# Side-chain substitutions in a minibinder against a TNase-like protein

The surface covered by the binder lay on a TNase-like domain-containing protein from Chitinibacteraceae. It consisted of strands bearing small and aliphatic side chains, bordered by charged and aromatic residues from strands, helices and loops. All structures and binding outcomes described here were computed, and none was measured in an assay.

Target sequence: MLAAGQSLQGTVVGIADGDTITLLDADRREYRLRLAFIDAPEKAQPYGNAAKQHLSDRVYRRTVDAEVVDVDRYRRGVALVRLDGEDINHAQVKAGLAWHYTRYADKQPRGDFDAYTAAQQAARDGRLGLWQQPGAEPPWDFRRNKRTAE

Starting minibinder, 93 residues: MIKLVKLSDEELFFFLAALTEALGNFDDVDEDDYSSSTDVEVEDDSVKISLNDIKIMRRAADRIISEGSSSIYGFSAEEIKELVKSISEKFNQ

Co-folded model of the target and the binder:
């Protein structure tokens, strides 16, 4: 169904959290998308709801363009999302509401990697969003620690 | 059990919003529920809906109302209750 390299256009009909959305295209096909190269706080983490709200405020009920760069094990498209030319994935990092997730840097164009790195550093320096916390815990550590506690 | 249910545009929009809300709350859904009902078959606004989808929608709707977040989705709590009732009744026909 979804494949890497695929381009989509659709209306954002749902926001699951600060990095996950549902699109509905003109043919009434729905797509679950994860914003590529970022990781937003989980809903159980501080700023999880803020990250969700920020994404919703920008894209909910808007028509966006998405470039699928991968498909994950949950059959979600992992995508770069743009609204009117603006990189929404980057906007989440810039606001201090998502981490630049560098584990997949080999799939990220170098220019984007540098831009996301700079945006994250600027958000940290400005103490924006999650960076207001001393010792903010990344979502991947939060998820790992939750599994380890079983 | 999967049924083909005709939804209005408003019902479809709410239904998809509710299922998306549930995806963000892993504790509220089983992993098997995670991949249900995302494939919308388009003919006269019909949607394939399972009993499990109805359960997910109801749980998500209750959470949206209880958390006071209905305005985020553009629906009042009263409108959400009416949409859940309408969709559920159509499913049970």

Each design introduced substitutions into the working design, the best binder up to that point, and was compared with it.

## 1. Positions 13, 27 and 36

The first design combined Phe13 to Met, Asp27 to Gly and Ser36 to Glu. Phe13, in the binder's first helix, had rested against target Val13, Tyr60 and Arg61. In the loop that followed, Asp27 had grazed target Lys146, and Ser36 had made a backbone hydrogen bond with target Arg32.

If tested, this variant would be expected to come out about level with the starting design, which was retained. Met13 lost target Tyr60, and neither new loop residue held a steady contact. Binder Tyr73 now lay against that tyrosine, perhaps compensating.

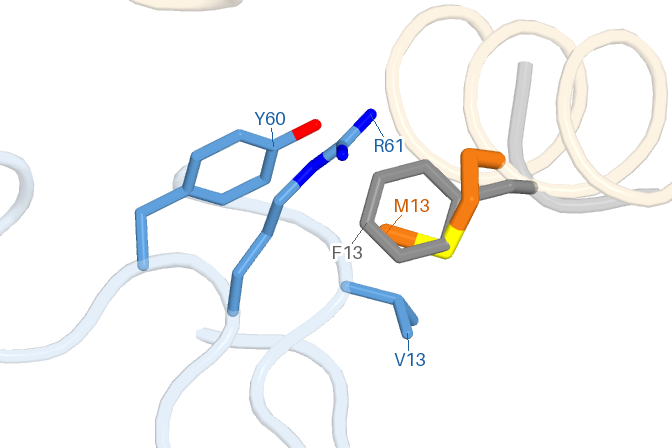
Phe13 to Met beside target Val13, Tyr60 and Arg61, with the old side chain gray, the new one orange and target residues blue. Dashes in these pictures mark polar contacts in a single prediction; a bond that most other predictions lack is treated as absent in the text.

## 2. Position 73

Tyr73 to Lys replaced a loop residue that had hydrogen-bonded to target Lys52 and, through the backbone, to target Arg61.

Predicted binding after this substitution was stronger, and the variant became the working design. Lys73 kept the backbone bond, formed a salt bridge with target Asp57 and lay against target Tyr60. Lysine probably suited the site because its hydrocarbon stem could cover a ring while its charged tip reached a carboxylate. The gain came although binder Glu21 and Asp45 lost salt bridges to target Lys43 and Arg28, respectively.

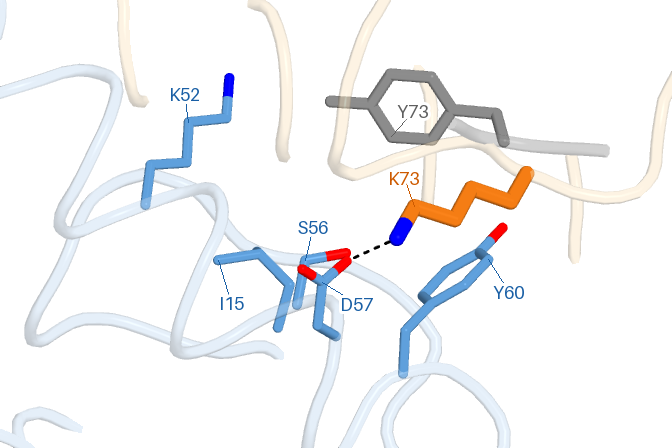
Tyr73 to Lys among target Ile15, Lys52, Ser56, Asp57 and Tyr60.

## 3. Position 45

Asp45 to Ile altered a loop residue that now only brushed target Arg28.

The variant's binding was assessed as weaker than that of the working design in the prediction, and it was set aside. Ile45 made equally little contact, and the binder shifted on the target. Even a loosely held carboxylate may have been useful near the positive arginine.

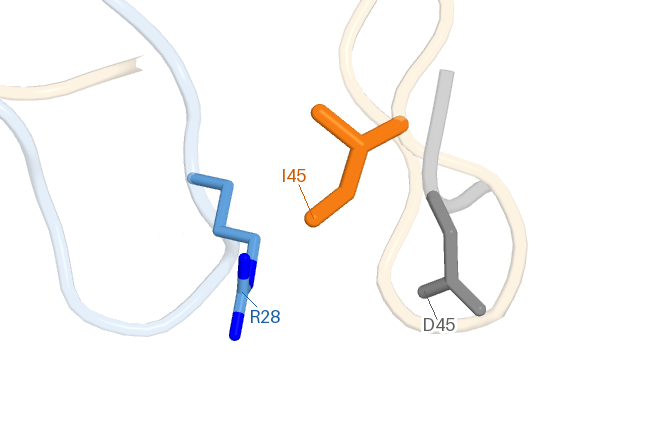
Asp45 to Ile beside target Arg28.

## 4. Position 45

Asp45 to Phe put an aromatic ring at the same glancing contact with target Arg28.

The prediction: a worse binder, which was not kept. Phe45 did pack against the arginine, and binder Val40 met target Glu30, but the pose again moved. Both hydrophobic replacements had removed a negative charge, suggesting that charge mattered more here than added surface.

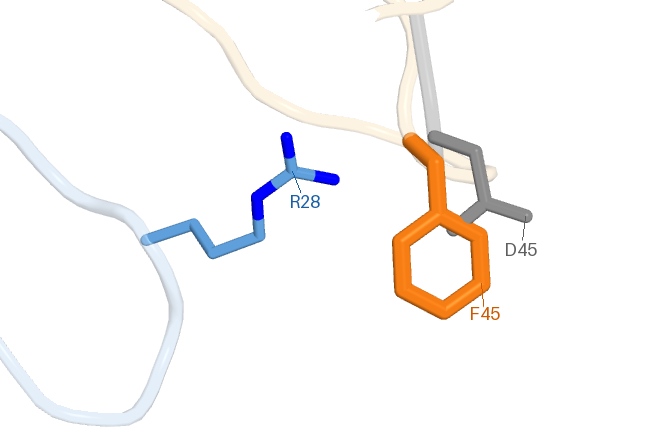
Asp45 to Phe beside target Arg28.

## 5. Position 72

Ile72 to Val shortened a loop side chain that had lightly touched target Tyr60.

The variant's computed affinity seemed about the same as that of the working design, which stayed in place. Val72 touched the ring just as lightly, so the missing methylene had probably contributed little.

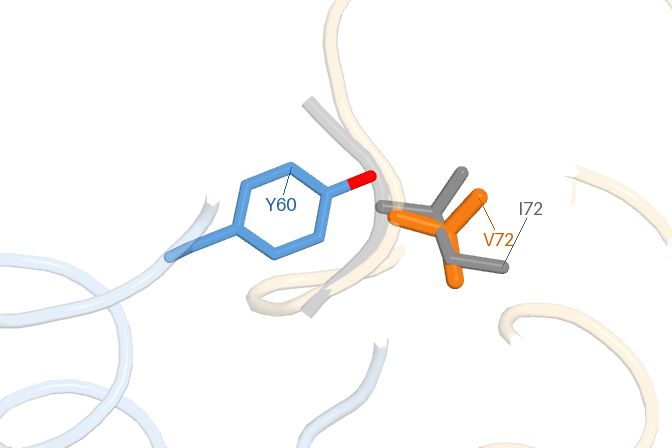
Ile72 to Val near target Tyr60.

## 6. Position 20

Thr20 to Ser removed a methyl group from the first helix. The threonine had nestled against target Gly14, Ile15, Ala16 and Thr22, hydrogen-bonding to the last.

The modelled variant engaged the target far less strongly than the working design did, and was discarded. Ser20 packed only against Gly14 and bonded instead to the backbone of Ile15 and Ala16. The methyl had probably both filled space among these residues and oriented the hydroxyl toward Thr22.

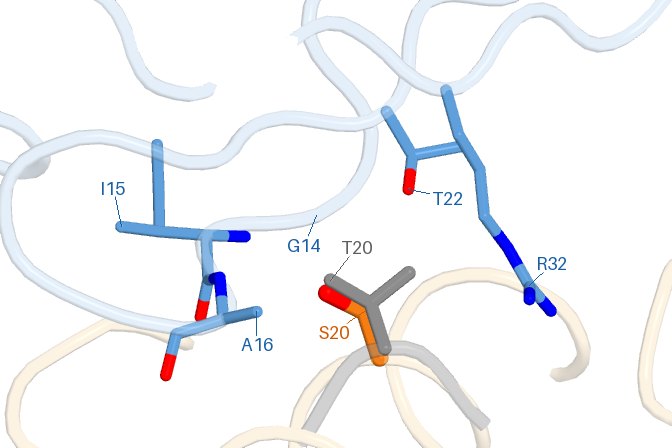
Thr20 to Ser with target Gly14, Ile15, Ala16, Thr22 and Arg32.

## 7. Position 34

Tyr34 to Phe removed the hydroxyl from a loop residue that had leaned on target Tyr74.

If tested, this variant should, by prediction, come out ahead, and it became the working design. The pose shifted and Phe34 settled against target Arg32, whose flat, charged guanidinium group can associate favorably with a ring. Binder Asp27 and Glu31 gained salt bridges to target Lys43 and Arg76, respectively, so the benefit may have come from the whole rearrangement.

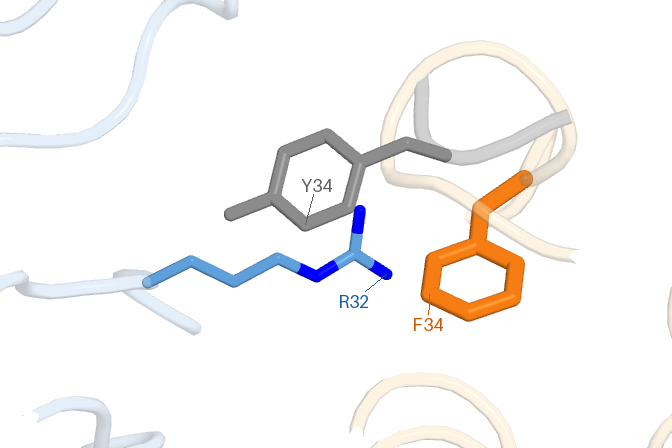
Tyr34 to Phe beside target Arg32, with the old binder laid onto the new pose.

## 8. Position 36

Ser36 to Asp added a charge at a loop position that by now had no stable target contact.

Modelled binding after the substitution was weaker, and serine was retained. Asp36 found no partner either, while the salt bridges from binder Asp27 and Glu31 disappeared. The effect was probably indirect, perhaps through the conformation of this already acidic loop.

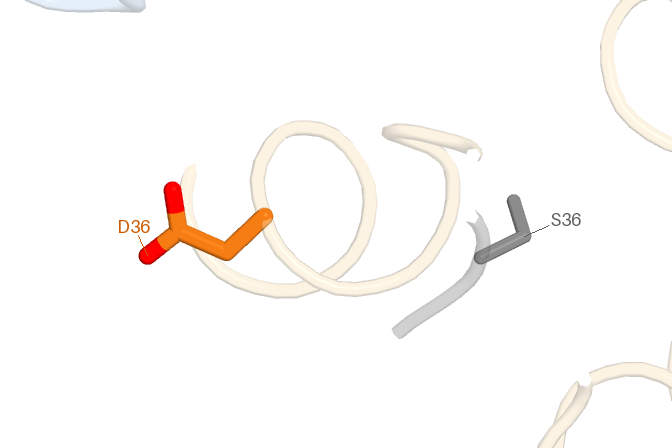
Ser36 to Asp, with the old binder laid onto the new pose and no target residue close enough to draw.

## 9. Positions 12, 39 and 73

This design combined Leu12 to Asp, Asp39 to Met and Lys73 to Thr. Leu12, in the first helix, had packed against target Leu24 and Arg28, while loop residue Asp39 had skimmed target Met1 and Arg29. Lys73 had held target Asp57, Tyr60 and Arg61.

Binding of the triple variant was predicted to be far weaker than that of the working design, and it was dropped. It could not be placed reliably on the target, so its contacts were unknown. Burying a charge at 12 or losing the salt bridge at 73 could each have been costly, but the effects were not separated.

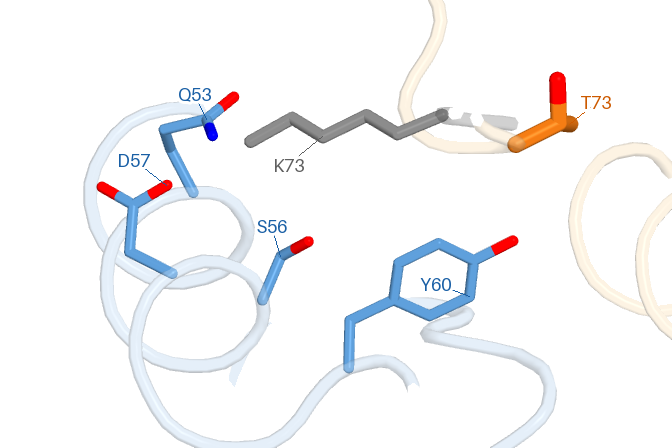
Lys73 to Thr with target Gln53, Ser56, Asp57 and Tyr60.

## 10. Position 37

Ser37 to Phe enlarged a loop residue that had made passing contact with target Glu30.

The computed result: essentially no change in binding, and the working design stood. Phe37 covered target Glu30 and Arg32, but binder Asp45 lost the salt bridge it had regained with target Arg28. Gain and loss may have cancelled.

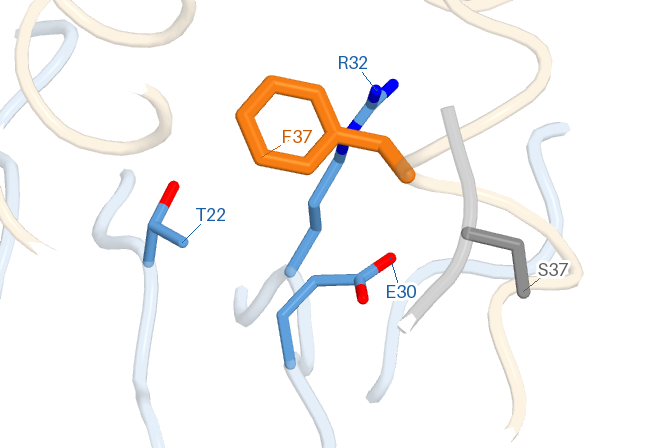
Ser37 to Phe with target Thr22, Glu30 and Arg32, the old binder laid onto the new pose.

## 11. Positions 16, 63 and 71

Leu16 to Ala, Arg63 to Tyr and Ser71 to Gly were introduced together. Leu16, in the first helix, had sat against target Val13, Leu24 and Glu30. Neither Arg63, in the second helix, nor loop residue Ser71 had touched the target consistently.

The variant's predicted affinity appeared higher than that of the working design, and all three substitutions were carried forward. Ala16 only brushed target Val13, Thr22 and Glu30, Tyr63 grazed target Lys43, and Gly71 remained free. Binder Ser36 gained a hydrogen bond to target Arg32, while binder Asp27 lost its bridge to Lys43. These contacts did not clearly explain the gain, and no single substitution could be credited.

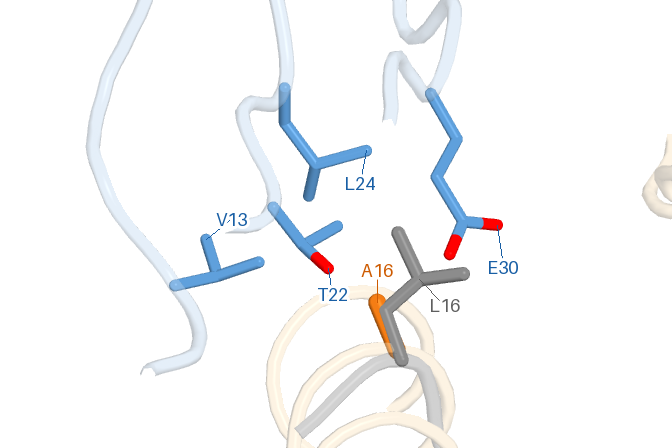
Leu16 to Ala among target Val13, Thr22, Leu24 and Glu30.

## 12. Position 12

Leu12 to Phe enlarged the helical side chain lodged against target Leu24 and Arg28.

In the model, this variant engaged the target far less strongly than the working design did, and it was rejected. Phe12 kept both partners and reached target Glu30, but binder Ser36 lost its bond to target Arg32. The rigid ring may have fitted poorly where leucine had sat, although the contacts alone did not explain so large a loss.

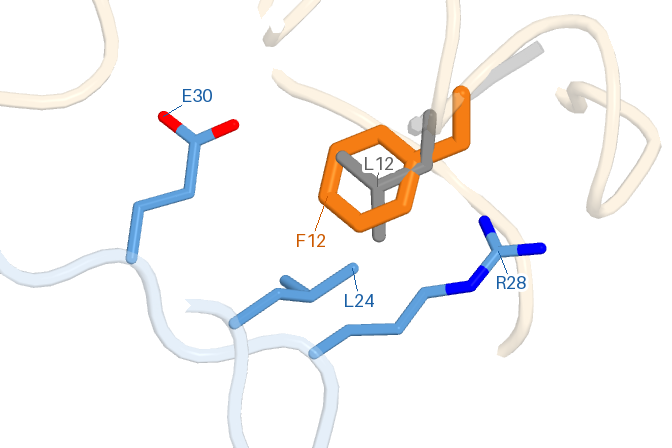
Leu12 to Phe with target Leu24, Arg28 and Glu30.

## 13. Positions 25, 34 and 74

Three loop substitutions were combined: Asn25 to Gln, Phe34 to Tyr and Gly74 to Glu. Asn25 had rested on target Lys43 and Phe34 on target Arg32, while Gly74 had scarcely met target Arg61.

If tested, the variant would be expected to fall behind the working design, so it was not adopted. Gln25 loosened its hold on Lys43, Tyr34 added a hydrogen bond to Arg32, and Glu74 bonded to target Tyr60 and formed a salt bridge with Arg61. Binder Lys73, however, lost its contacts with Tyr60 and Arg61. Glu74 may have displaced its neighbor, though its effect was not isolated.

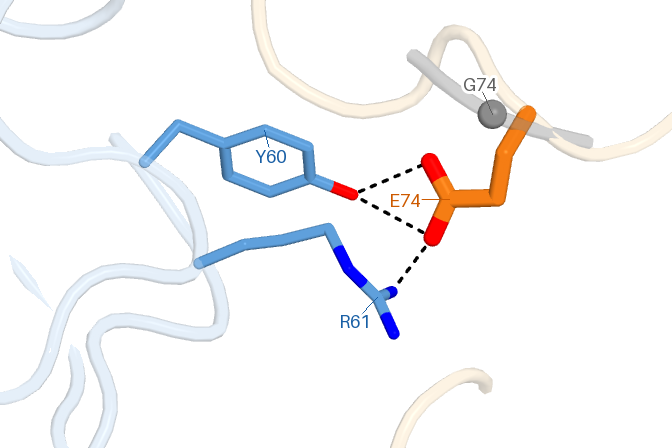
Gly74 to Glu beside target Tyr60 and Arg61.

## 14. Position 31

Glu31 to Lys reversed the charge of a loop residue that had lain against target Arg32 and Arg76, forming a salt bridge with the former.

Computed binding after the reversal was weaker, and glutamate was kept. Lys31 sat close to the likewise positive Arg76, and binder Ser36 and Asp45 also lost contacts. An attraction had probably been exchanged for a repulsion.

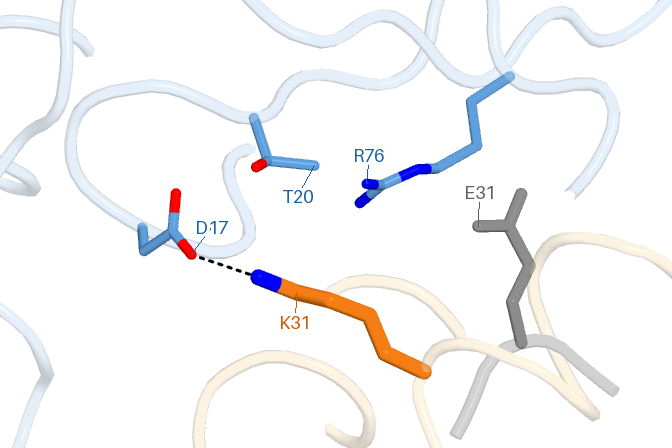
Glu31 to Lys with target Asp17, Thr20 and Arg76, the old binder laid onto the new pose.

## 15. Position 70

Ser70 to Glu changed a loop residue in marginal contact with target Gln53.

This variant's predicted binding was about on par with that of the working design, which was retained. Glu70 found no lasting partner, consistent with a peripheral position.

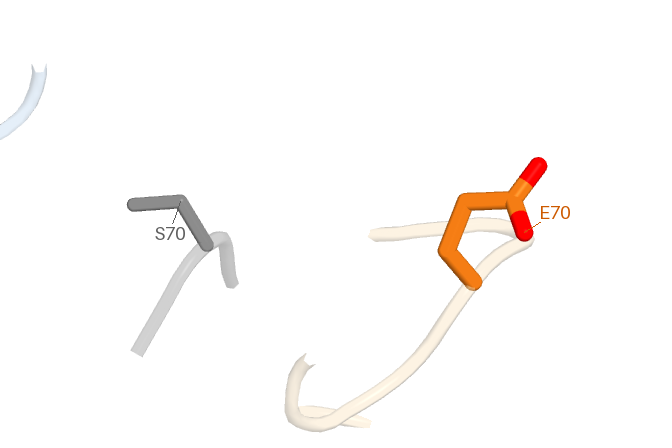
Ser70 to Glu, with the old binder laid onto the new pose and no target residue near enough to draw.

## The final design and the target's preferences

Design 11 was the best overall. It carried Leu16 to Ala, Tyr34 to Phe, Arg63 to Tyr, Ser71 to Gly and Tyr73 to Lys, and was predicted to bind far better than the starting design, with a confidently modelled interface.

Final sequence: MIKLVKLSDEELFFFAAALTEALGNFDDVDEDDFSSSTDVEVEDDSVKISLNDIKIMRRAADYIISEGSSGIKGFSAEEIKELVKSISEKFNQ

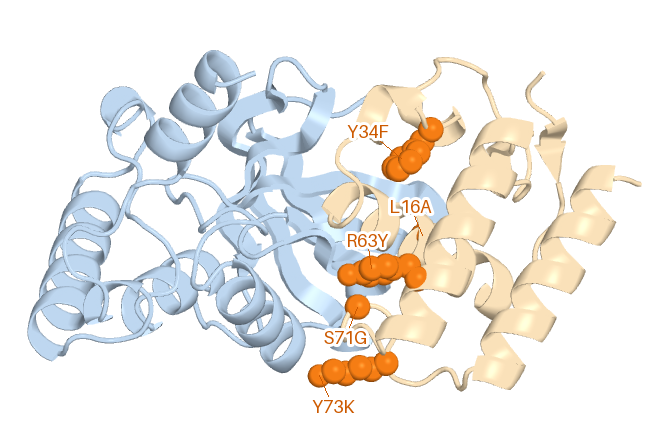
The final complex, with the target pale blue, the binder pale orange and side chains that differ from the start as orange spheres.

The predictions favored closely fitted side chains along the binder's first helix: threonine at 20 against target residues 14 to 16 and Thr22, and leucine at 12 against target Leu24 and Arg28. Phe13 covered target Val13, Tyr60 and Arg61, although methionine was tolerated in one combination.

Around this core, they favored complementary charges and rings. Binder Lys73 paired with target Asp57 and lay along Tyr60, Glu31 and Phe34 met target Arg32, and Asp45 sat by target Arg28. Binder Asp9, Glu21 and Asp27, in salt bridges with target Arg28, Lys52 and Lys146, respectively, fitted this pattern but were never varied alone.

The predictions argued against trimming Thr20 to serine, enlarging Leu12 to phenylalanine, and introducing hydrophobic residues at 45, aspartate at 36 or a positive charge at 31. Positions 37, 70 and 72 tolerated the substitutions tried. On this surface, fit and charge appeared to matter more than simply adding contact.